Researcher: The target is a deacylase from Actinomycetes, with this sequence: MLELTPYGAQTVDPSEHYPTSVCELLTRLNARVQLIDPNFSDTAEFAERYHVPLERCLNALLVETKIEGERQPRLVMVPAHRRIGNSGLKRALGGKSSFMPADRALEVTGMQQGAVTPIGLPPEIPIALDSQALTESSYIIGGQDRSLKIEVPKESLQALADIDYQGLYS

The starting minibinder is: DDDDDDDDDDLEFLRDQINDAREDFLRLYQKFKENGGSVEDFLKALASEIKEYLKFLRTVLPN

This is the structural model for those sequences.
């Protein structure tokens, strides 16, 4: 687990911030919840402020994928130092994808912009990643709220994935 | 089933994303008008939306 406390983060009890179902999930995932300054919630600023390597940060891209004429939400997890490419995204998600605007993202997830996370994501939204390309033991992900980050083991991310696509990250 | 150009031109993708962004920003502006918020609040929302949009594009477009 990364050491963020010297830089002002605080490990917190998940029950202070999440409903019981999410807390039970966090326990099963061996996850740790940390309170941070929400002004440094964006990944590059977070990584600098709390001395976290970008390689340990996992960005969440919430997209709309066109499947048989219908736009469907997908969540794609990508290491902050990696890219995906449009062709890879299309192959992995099953259709052409577009950015999900903030109002729709809030409507479908209930999560703050910039803090969308697989933790507590509505189950109808598939989660995509490339587990073979996840080389670190644990990752920092969003916490639904810009004041919260969650550290999860790699194995836990693999367990969450609905789409595990080798070669997703370019 | 999707035989459409897998070598896909990134310019077409970018054009489609720009068209979507225009519609999204116009919708954001319309909500600001309807809700009577301050200009400062609108500018903060717009800046946040643009930031997330650029993060998406930087992740999915070639260098």
């Amino acid at each position: 687990m990364l050491e963020l406390t010297p830089y002002g983060a605080q490990t917190v009890d998940p029950s202070e911030h999440y409903p019981t179902s999410v807390c039970e999930l966090l326990t099963r995932l061996n996850a740790r919840v940390q309170l941070i300054d929400p002004n440094f919630s964006d990944t590059a600023e977070f990584a600098e402020r709390y001395h976290v390597p970008l390689e340990r940060c996992l960005n969440a891209l919430l997209v709309e994928t066109k499947i048989e004429g219908e736009r469907q939400p997908r969540l794609v997890m990508v290491p902050a130092h990696r890219r995906i490419g449009n062709s890879g995204l299309k192959r992995a998600l099953g259709g052409k994808s577009s950015f999900m605007p903030a109002d729709r993202a809030l409507e479908v997830t209930g999560m703050q912009q910039g803090a969308v996370t697989p933790i507590g994501l509505p189950p109808e939204i598939p989660i995509a990643l490339d587990s073979q390309a996840l080389t670190e033991s644990s990752y920092i992900i969003g916490g639904q709220d810009r004041s919260l980050k969650i550290e999860v083991p790699k194995e836990s991310l693999q367990a969450l994935a609905d789409i595990d696509y080798q070669g997703l990250y370019s | 089933d999707d035989d459409d150009d897998d070598d896909d031109d990134d310019l077409e993708f970018l054009r489609d994303q720009i068209n979507d962004a225009r519609e999204d920003f116009l919708r954001l502006y319309q909500k600001f008008k309807e809700n009577g918020g301050s200009v400062e609040d609108f500018l903060k929302a717009l800046a946040s939306e643009i930031k997330e949009y650029l993060k998406f594009l930087r992740t999915v477009l070639p260098n």

Modeller: Every structure and every effect on binding here is a computer prediction, with nothing measured.

Researcher: What do E49K, F56R and V60N do in the binder's second helix?

Modeller: That design comes out far behind its parent, the starting binder, in the prediction. In the parent, Glu49 lies against target Pro101 and Ala102, Phe56 rests on target Val63, Ser98 and Phe99, and Val60 shares a backbone hydrogen bond with target Asn86. The variant has no reliable pose. A charge on that largely nonpolar patch at binder position 56 may be costly, but any of the swaps could contribute.

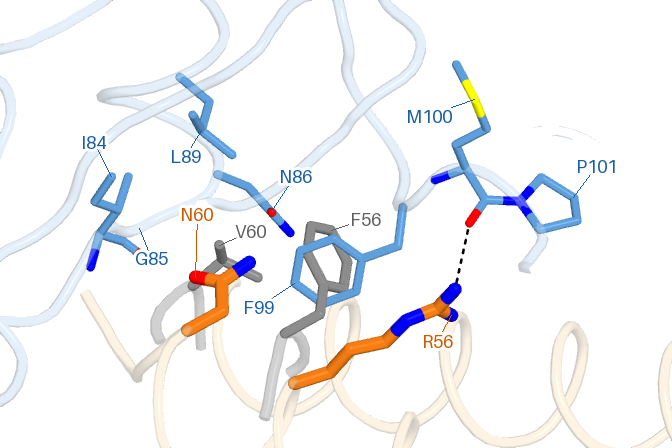
Binder swaps F56R and V60N near target Asn86, Leu89 and Phe99, with old side chains gray, new ones orange and target residues blue. Throughout, dashed lines are the polar contacts of just the one model drawn; the text counts only contacts that most of the models share.

Researcher: What about D8G, Y53H and K55P?

Modeller: The prediction puts it far behind. Binder Tyr53 originally leans on target Phe99, while binder Lys55 grazes target Asn59 and binder Asp8 has no steady partner. The new contacts are uncertain, though proline tends to break helices and could distort the second one.

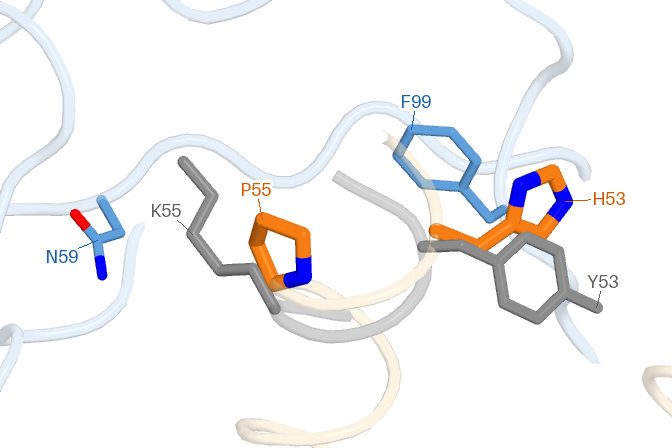
Binder swaps Y53H and K55P beside target Asn59 and Phe99.

Researcher: And D24Q in the first helix, with N63R at the tail?

Modeller: It comes out behind the parent. Binder Gln24 sits on target Pro101 just as the aspartate does. Binder Arg63, however, only brushes target Arg83, where the asparagine packs and hydrogen bonds, and the backbone bond from binder Val60 to target Asn86 disappears. Repulsion between the arginines may loosen the tail.

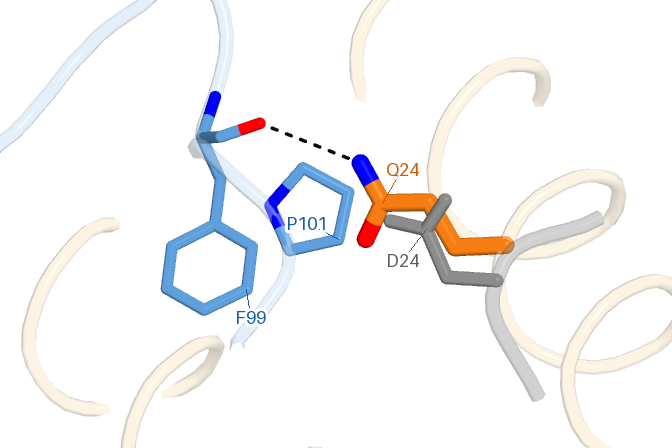
Binder swap D24Q with target Phe99 and Pro101.

Researcher: How do R27F and K51L fare?

Modeller: Far behind in the prediction, with no dependable placement. The parent's Arg27 forms a salt bridge with target Asp103, and its Lys51 forms another with target Asp42. Hydrophobic replacements cannot pair with those acids, so each helix probably loses an anchor.

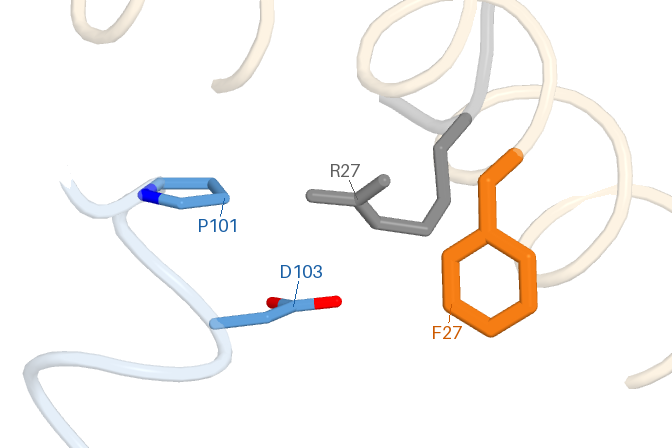
Binder swap R27F next to target Pro101 and Asp103.

Researcher: Suppose the swaps are F13A, R27K and K51Q.

Modeller: The design comes out behind, and its pose is uncertain. Alanine removes the binder ring that rests on target Asn86, and glutamine removes the charge facing target Asp42. Binder Lys27 could in principle still pair with target Asp103, but the effects cannot be separated.

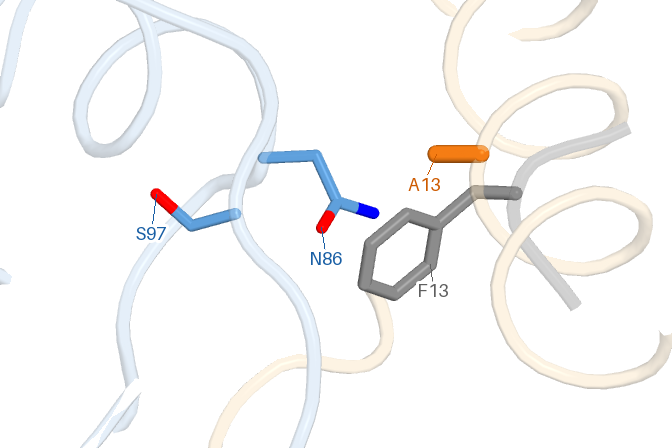
Binder swap F13A near target Asn86 and Ser97.

Researcher: What happens with D5E, E49Y and Y53R?

Modeller: This one falls far behind in the prediction. In the parent, Asp5 skims target Lys90, Glu49 hydrogen bonds to the backbone of target Ala102, and Tyr53 meets target Phe99. A bulky ring may suit that backbone site less than a carboxylate does, although no trustworthy pose is available to confirm it.

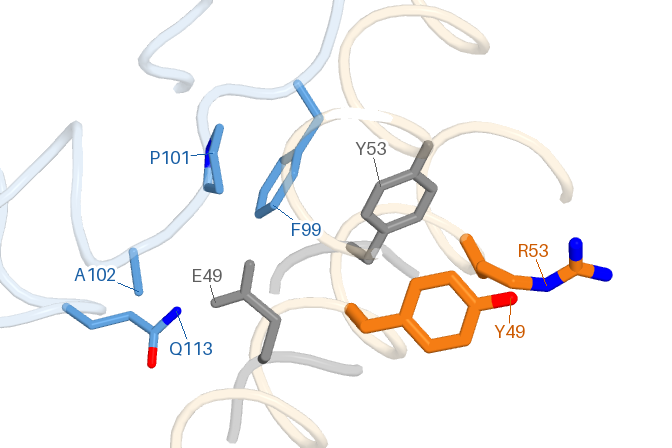
Binder swaps E49Y and Y53R laid onto the parent's pose, with target Phe99, Pro101, Ala102 and Gln113.

Researcher: And E49K together with F56W and L61A?

Modeller: It lands behind the parent. Binder Trp56 keeps the phenylalanine's contacts and also reaches target Leu61. But binder Lys49 loses the hydrogen bond to target Ala102, and binder Ala61 loses the backbone bond to target Arg83. The links from binder Asp20 to target Arg71 and from binder Val60 to target Asn86 also go, so the lost polar contacts seem to outweigh the added packing.

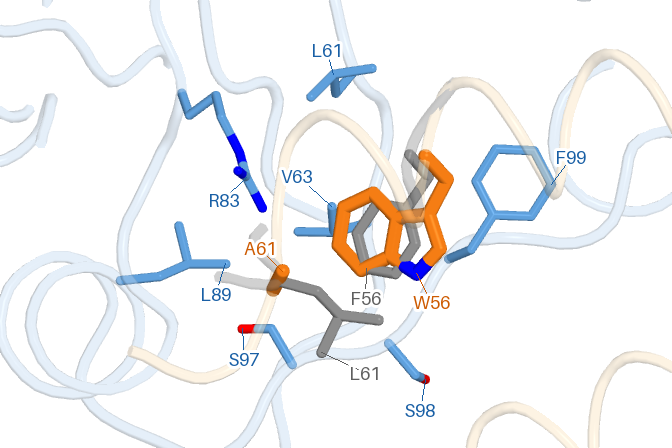
Binder swaps F56W and L61A among target Leu61, Val63, Arg83 and Phe99.

Researcher: What do R27V and F56V give?

Modeller: A design far behind in the prediction, whose position on the target is unresolved. Valine can neither replace binder Arg27's salt bridge to target Asp103 nor easily span target Val63, Ser98 and Phe99 as binder Phe56 does. It is also a weak helix former, which may add to the cost.

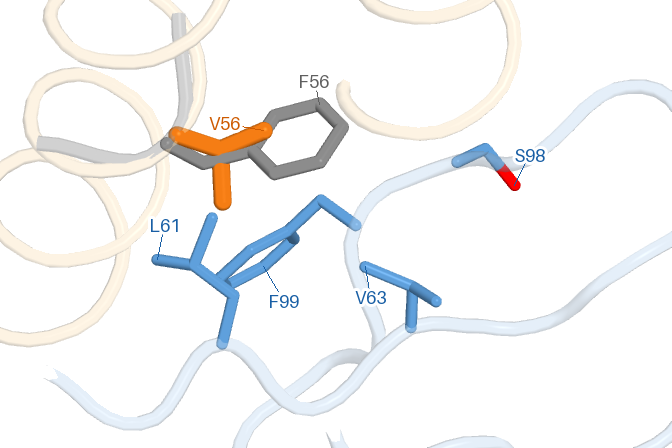
Binder swap F56V facing target Leu61, Val63, Ser98 and Phe99.

Researcher: How about Q17M, F56D and R58E?

Modeller: That comes out far behind too, without a reliable pose. The parent's Gln17 hydrogen bonds to the backbone of target Ser97 and Phe99, which methionine cannot reproduce. Binder Asp56 brings a charge to a mostly nonpolar patch, another plausible penalty. Binder Arg58 holds target Arg83 through its own backbone, so that swap is harder to interpret.

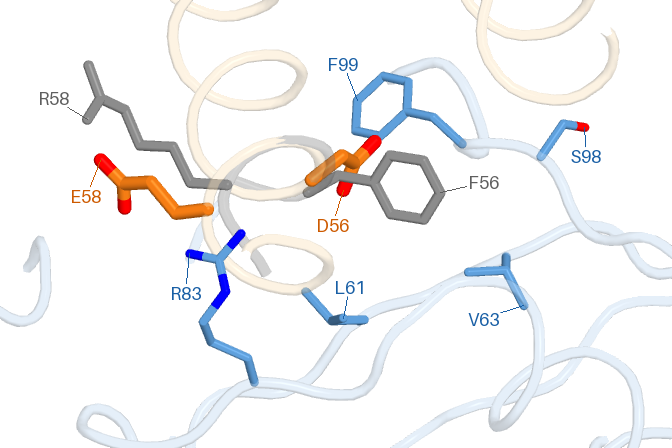
Binder swaps F56D and R58E laid onto the parent's pose, near target Val63, Arg83 and Phe99.

Researcher: What about E49F with R58Q?

Modeller: The prediction places it behind. Binder Gln58 retains the backbone bond to target Arg83, but binder Phe49 leaves target Pro101 and Ala102 for Phe99. Despite some new contacts elsewhere, binder Gln17 and Val60 lose their bonds to target Phe99 and Asn86 respectively, suggesting a less favorable seating.

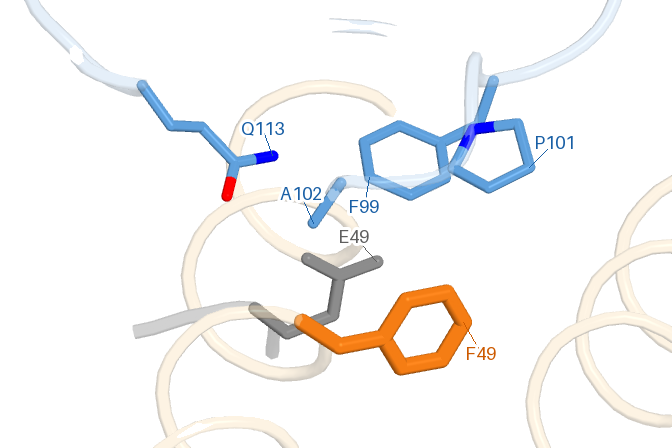
Binder swap E49F with target Phe99, Pro101, Ala102 and Gln113.

Researcher: And E12M with S48R?

Modeller: It comes out about level, so the parent stays. Binder Met12 drops a faint contact with target Lys96. Binder Arg48 trades serine's hydrogen bond to target Gln113 for a salt bridge to target Asp42, but sits near the positive target Arg146. Binder Lys51 also gains a bridge to target Glu45. The gains and costs may cancel.

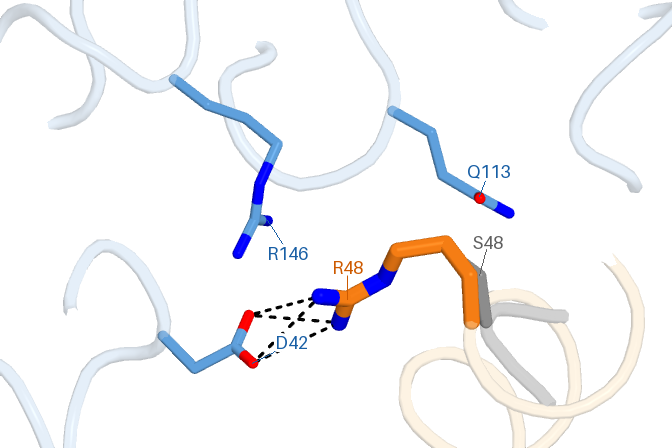
Binder swap S48R among target Asp42, Gln113 and Arg146.

Researcher: Where do Q17H and K51N leave the design?

Modeller: Behind the parent in the prediction. Binder His17 still lies on target Ser98 but lacks glutamine's bonds to the neighboring backbone. Binder Asn51 offers target Asp42 a hydrogen bond in place of a salt bridge, and binder Asp20 parts from target Arg71. Weaker polar anchoring on both helices is a likely explanation.

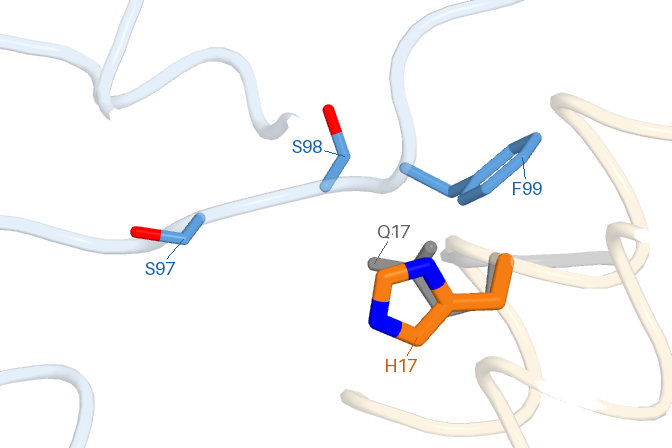
Binder swap Q17H alongside target Ser97, Ser98 and Phe99.

Researcher: What comes of D10Q, F13N and L61A?

Modeller: The design ends up far behind, and its contacts cannot be assigned. In the parent, Phe13 presses against target Asn86, Asp10 just reaches the same residue, and the backbone of binder Leu61 bonds to target Arg83. Losing the broad ring may matter, as with F13A, but neither swap occurs alone.

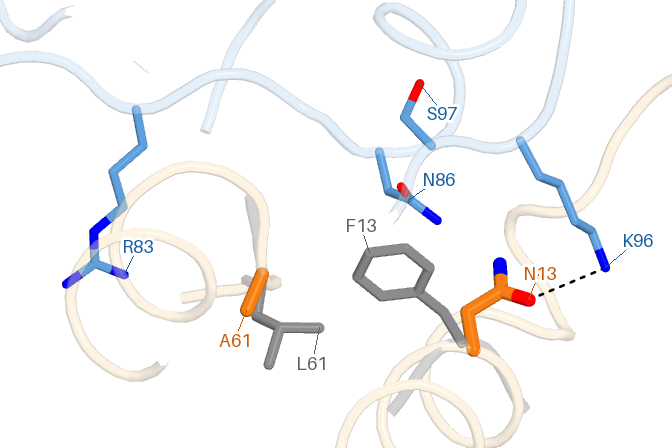
Binder swaps F13N and L61A near target Arg83, Asn86, Lys96 and Ser97.

Researcher: How about Q17E, Y53R and T59K?

Modeller: This design comes out ahead in the prediction and becomes the parent. Binder Lys59 keeps threonine's packing against target Leu61 and Val78 and its backbone bond to target Ile84. It adds a backbone bond to target Gly85 and side-chain bonds to the backbone of target Pro79, Ala80 and Arg82. Lysine seems suited to this site, with a nonpolar stem and an amino tip that can reach carbonyl oxygens.

Binder Glu17 holds on to target Ser98 and Phe99 but loses the bond to Ser97, and binder Arg53 still lies on target Phe99. New salt bridges join binder Asp16 to target Lys96 and binder Lys55 to target Asp42. No swap is isolated, and Y53R also appears in a design that falls far behind, so its company evidently matters.

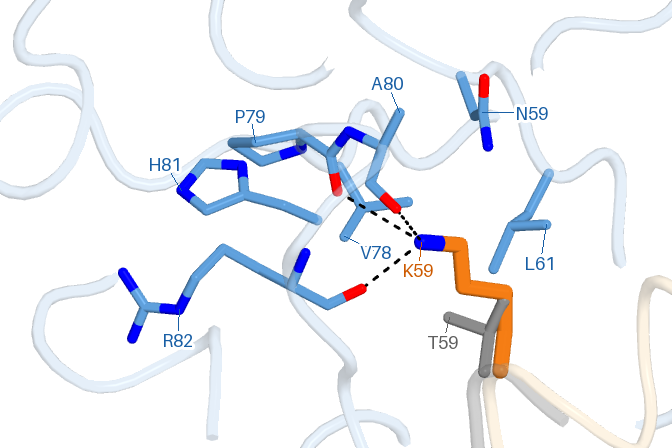
Binder swap T59K with target Leu61, Val78, Pro79, Ala80 and Arg82.

Researcher: From that parent, what do K51Y and E52K do?

Modeller: They put the design behind. Binder Tyr51 hydrogen bonds to target Asp42 where lysine makes a salt bridge. Binder Lys52 keeps glutamate's packing against target Phe99 and Gln113. The swaps remove like-charge pairings with target Arg146 and Asp42, but that relief apparently does not cover the lost bridge.

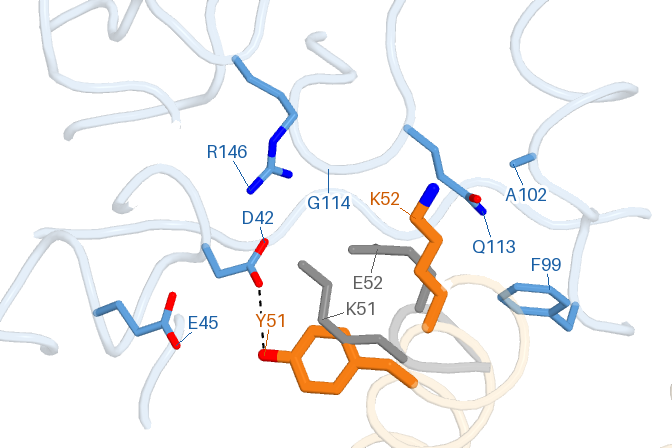
Binder swaps K51Y and E52K near target Asp42, Phe99, Gln113 and Arg146.

Researcher: And E12D, D16Q and E17L in the first helix?

Modeller: Behind the parent again. Binder Gln16 gives up the salt bridge to target Lys96, and binder Asp12 loses a glancing contact there. Binder Leu17 neither rests on target Ser98 nor bonds to the Phe99 backbone. This edge of the target appears to favor polar partners.

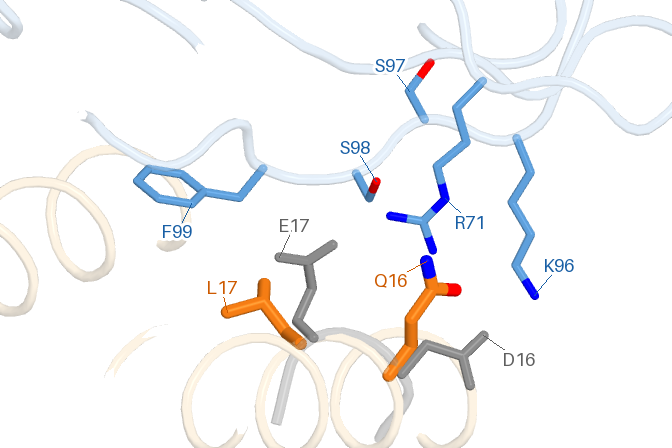
Binder swaps D16Q and E17L beside target Arg71, Lys96, Ser98 and Phe99.

Researcher: What happens with D5E and D24F?

Modeller: The design comes out far ahead in the prediction, and both swaps carry into the new parent. Binder position 5 has no steady contact before or after. Binder Phe24 spreads across target Pro101, Ala102 and Asp103, whereas aspartate meets only Pro101. A ring plausibly covers this surface better and avoids placing an acid near target Asp103, though the swap is not seen alone.

Elsewhere, binder Ser48 and Glu49 gain hydrogen bonds to target Gln113, and binder Phe56 reaches target Leu61. Binder Lys31 loses its bridge to target Asp103, and binder Glu49 comes off target Pro101.

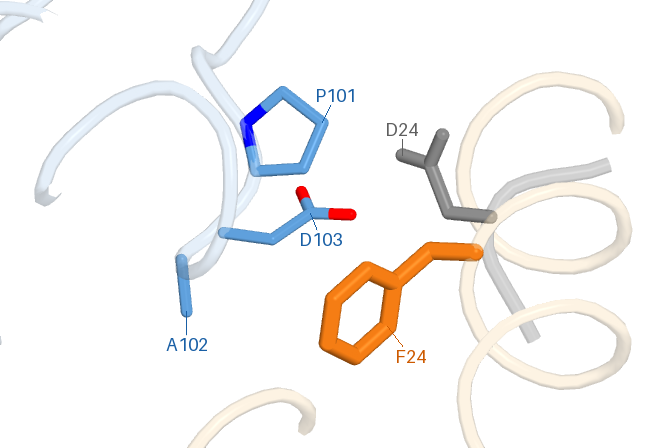
Binder swap D24F with target Pro101, Ala102 and Asp103.

Researcher: How do E49Q and F56Y fare?

Modeller: Far behind the new parent in the prediction. Binder Gln49 shifts onto target Phe99, abandoning the bonds to target Ala102 and Gln113. Binder Tyr56 keeps target Val63 and Phe99 and picks up Ser98, but loses target Leu61 and Leu89. Binder Phe24 also slips off target Ala102, and binder Ser48 off target Gln113. Removing a charge and adding a hydroxyl together seem enough to unsettle both helices.

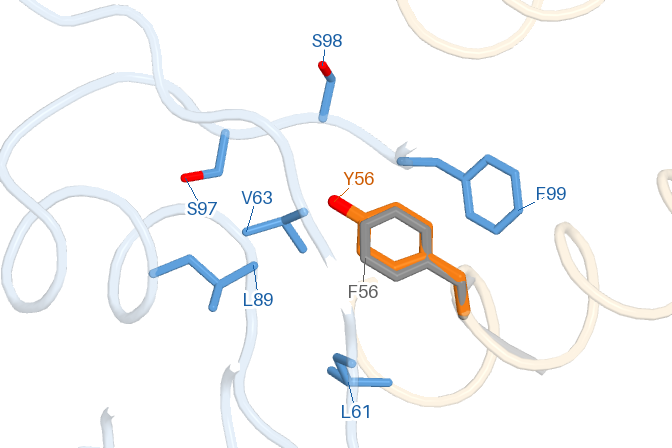
Binder swap F56Y among target Leu61, Val63, Leu89 and Phe99.

Researcher: What about E52Q and R58S?

Modeller: It comes out behind. Binder Gln52 still lies against target Phe99 and Gln113, now without a like charge near target Asp42. Binder Ser58 makes a backbone bond to target Arg83, which the parent's arginine only grazes. Those local changes don't explain the result. The cost may lie elsewhere, as binder Phe24 loses target Ala102 and binder Lys59 loses its bond to target Pro79.

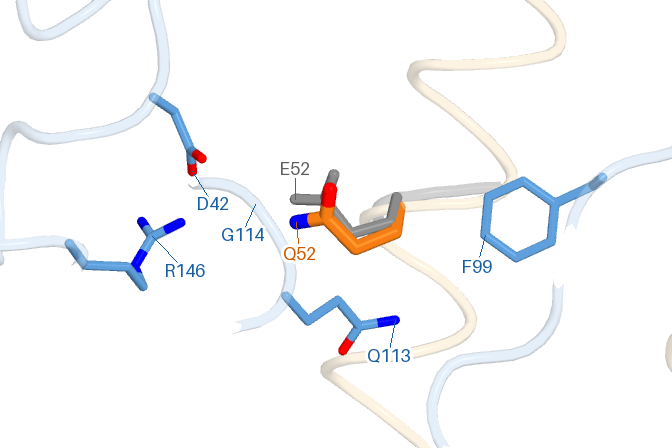
Binder swap E52Q near target Asp42, Phe99 and Gln113.

Researcher: Which design is best overall?

Modeller: The one carrying D5E, Q17E, D24F, Y53R and T59K. It comes out far ahead of the start, with a confidently predicted interface, and its sequence is: DDDDEDDDDDLEFLRDEINDAREFFLRLYQKFKENGGSVEDFLKALASEIKERLKFLRKVLPN

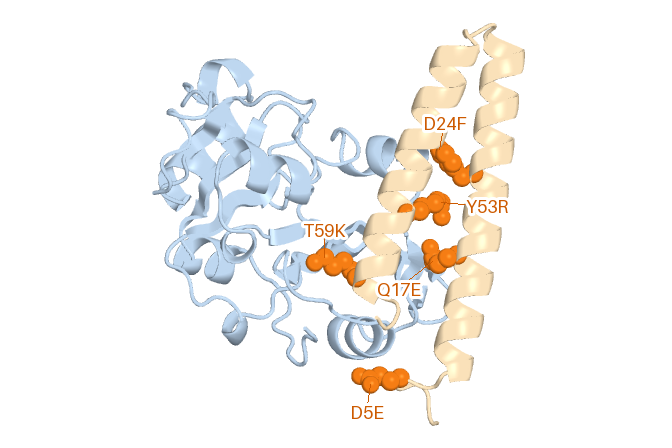
The whole final complex, with the target pale blue, the binder pale orange and side chains that differ from the start as orange spheres.

Researcher: So what does this target want from a binder?

Modeller: The predictions favor two helices that combine nonpolar packing with hydrogen bonds to the target's backbone. Because the swaps come in groups, each preference is an inference.

On the binder's first helix, they favor phenylalanine at 24 over target Pro101 to Asp103, phenylalanine at 13 against target Asn86, and glutamate or glutamine at 17 to bond to the backbone of target Phe99. On the second, they favor phenylalanine at 56 among target Leu61, Val63, Leu89 and Phe99, glutamate at 49 for target Ala102 and Gln113, and lysine at 59 reaching the target backbone around Pro79 to Arg82. The backbone of binder residues 59 to 61 holds target Arg83 to Asn86. Around this core, binder Asp16 pairs with target Lys96, binder Arg27 with target Asp103, and binder Lys51 and Lys55 with target Asp42.

The predictions disfavor designs that replace binder Phe56 or Glu49, even with close relatives, put a nonpolar residue at 17, strip the charge from 27 or 51, or introduce proline into the second helix.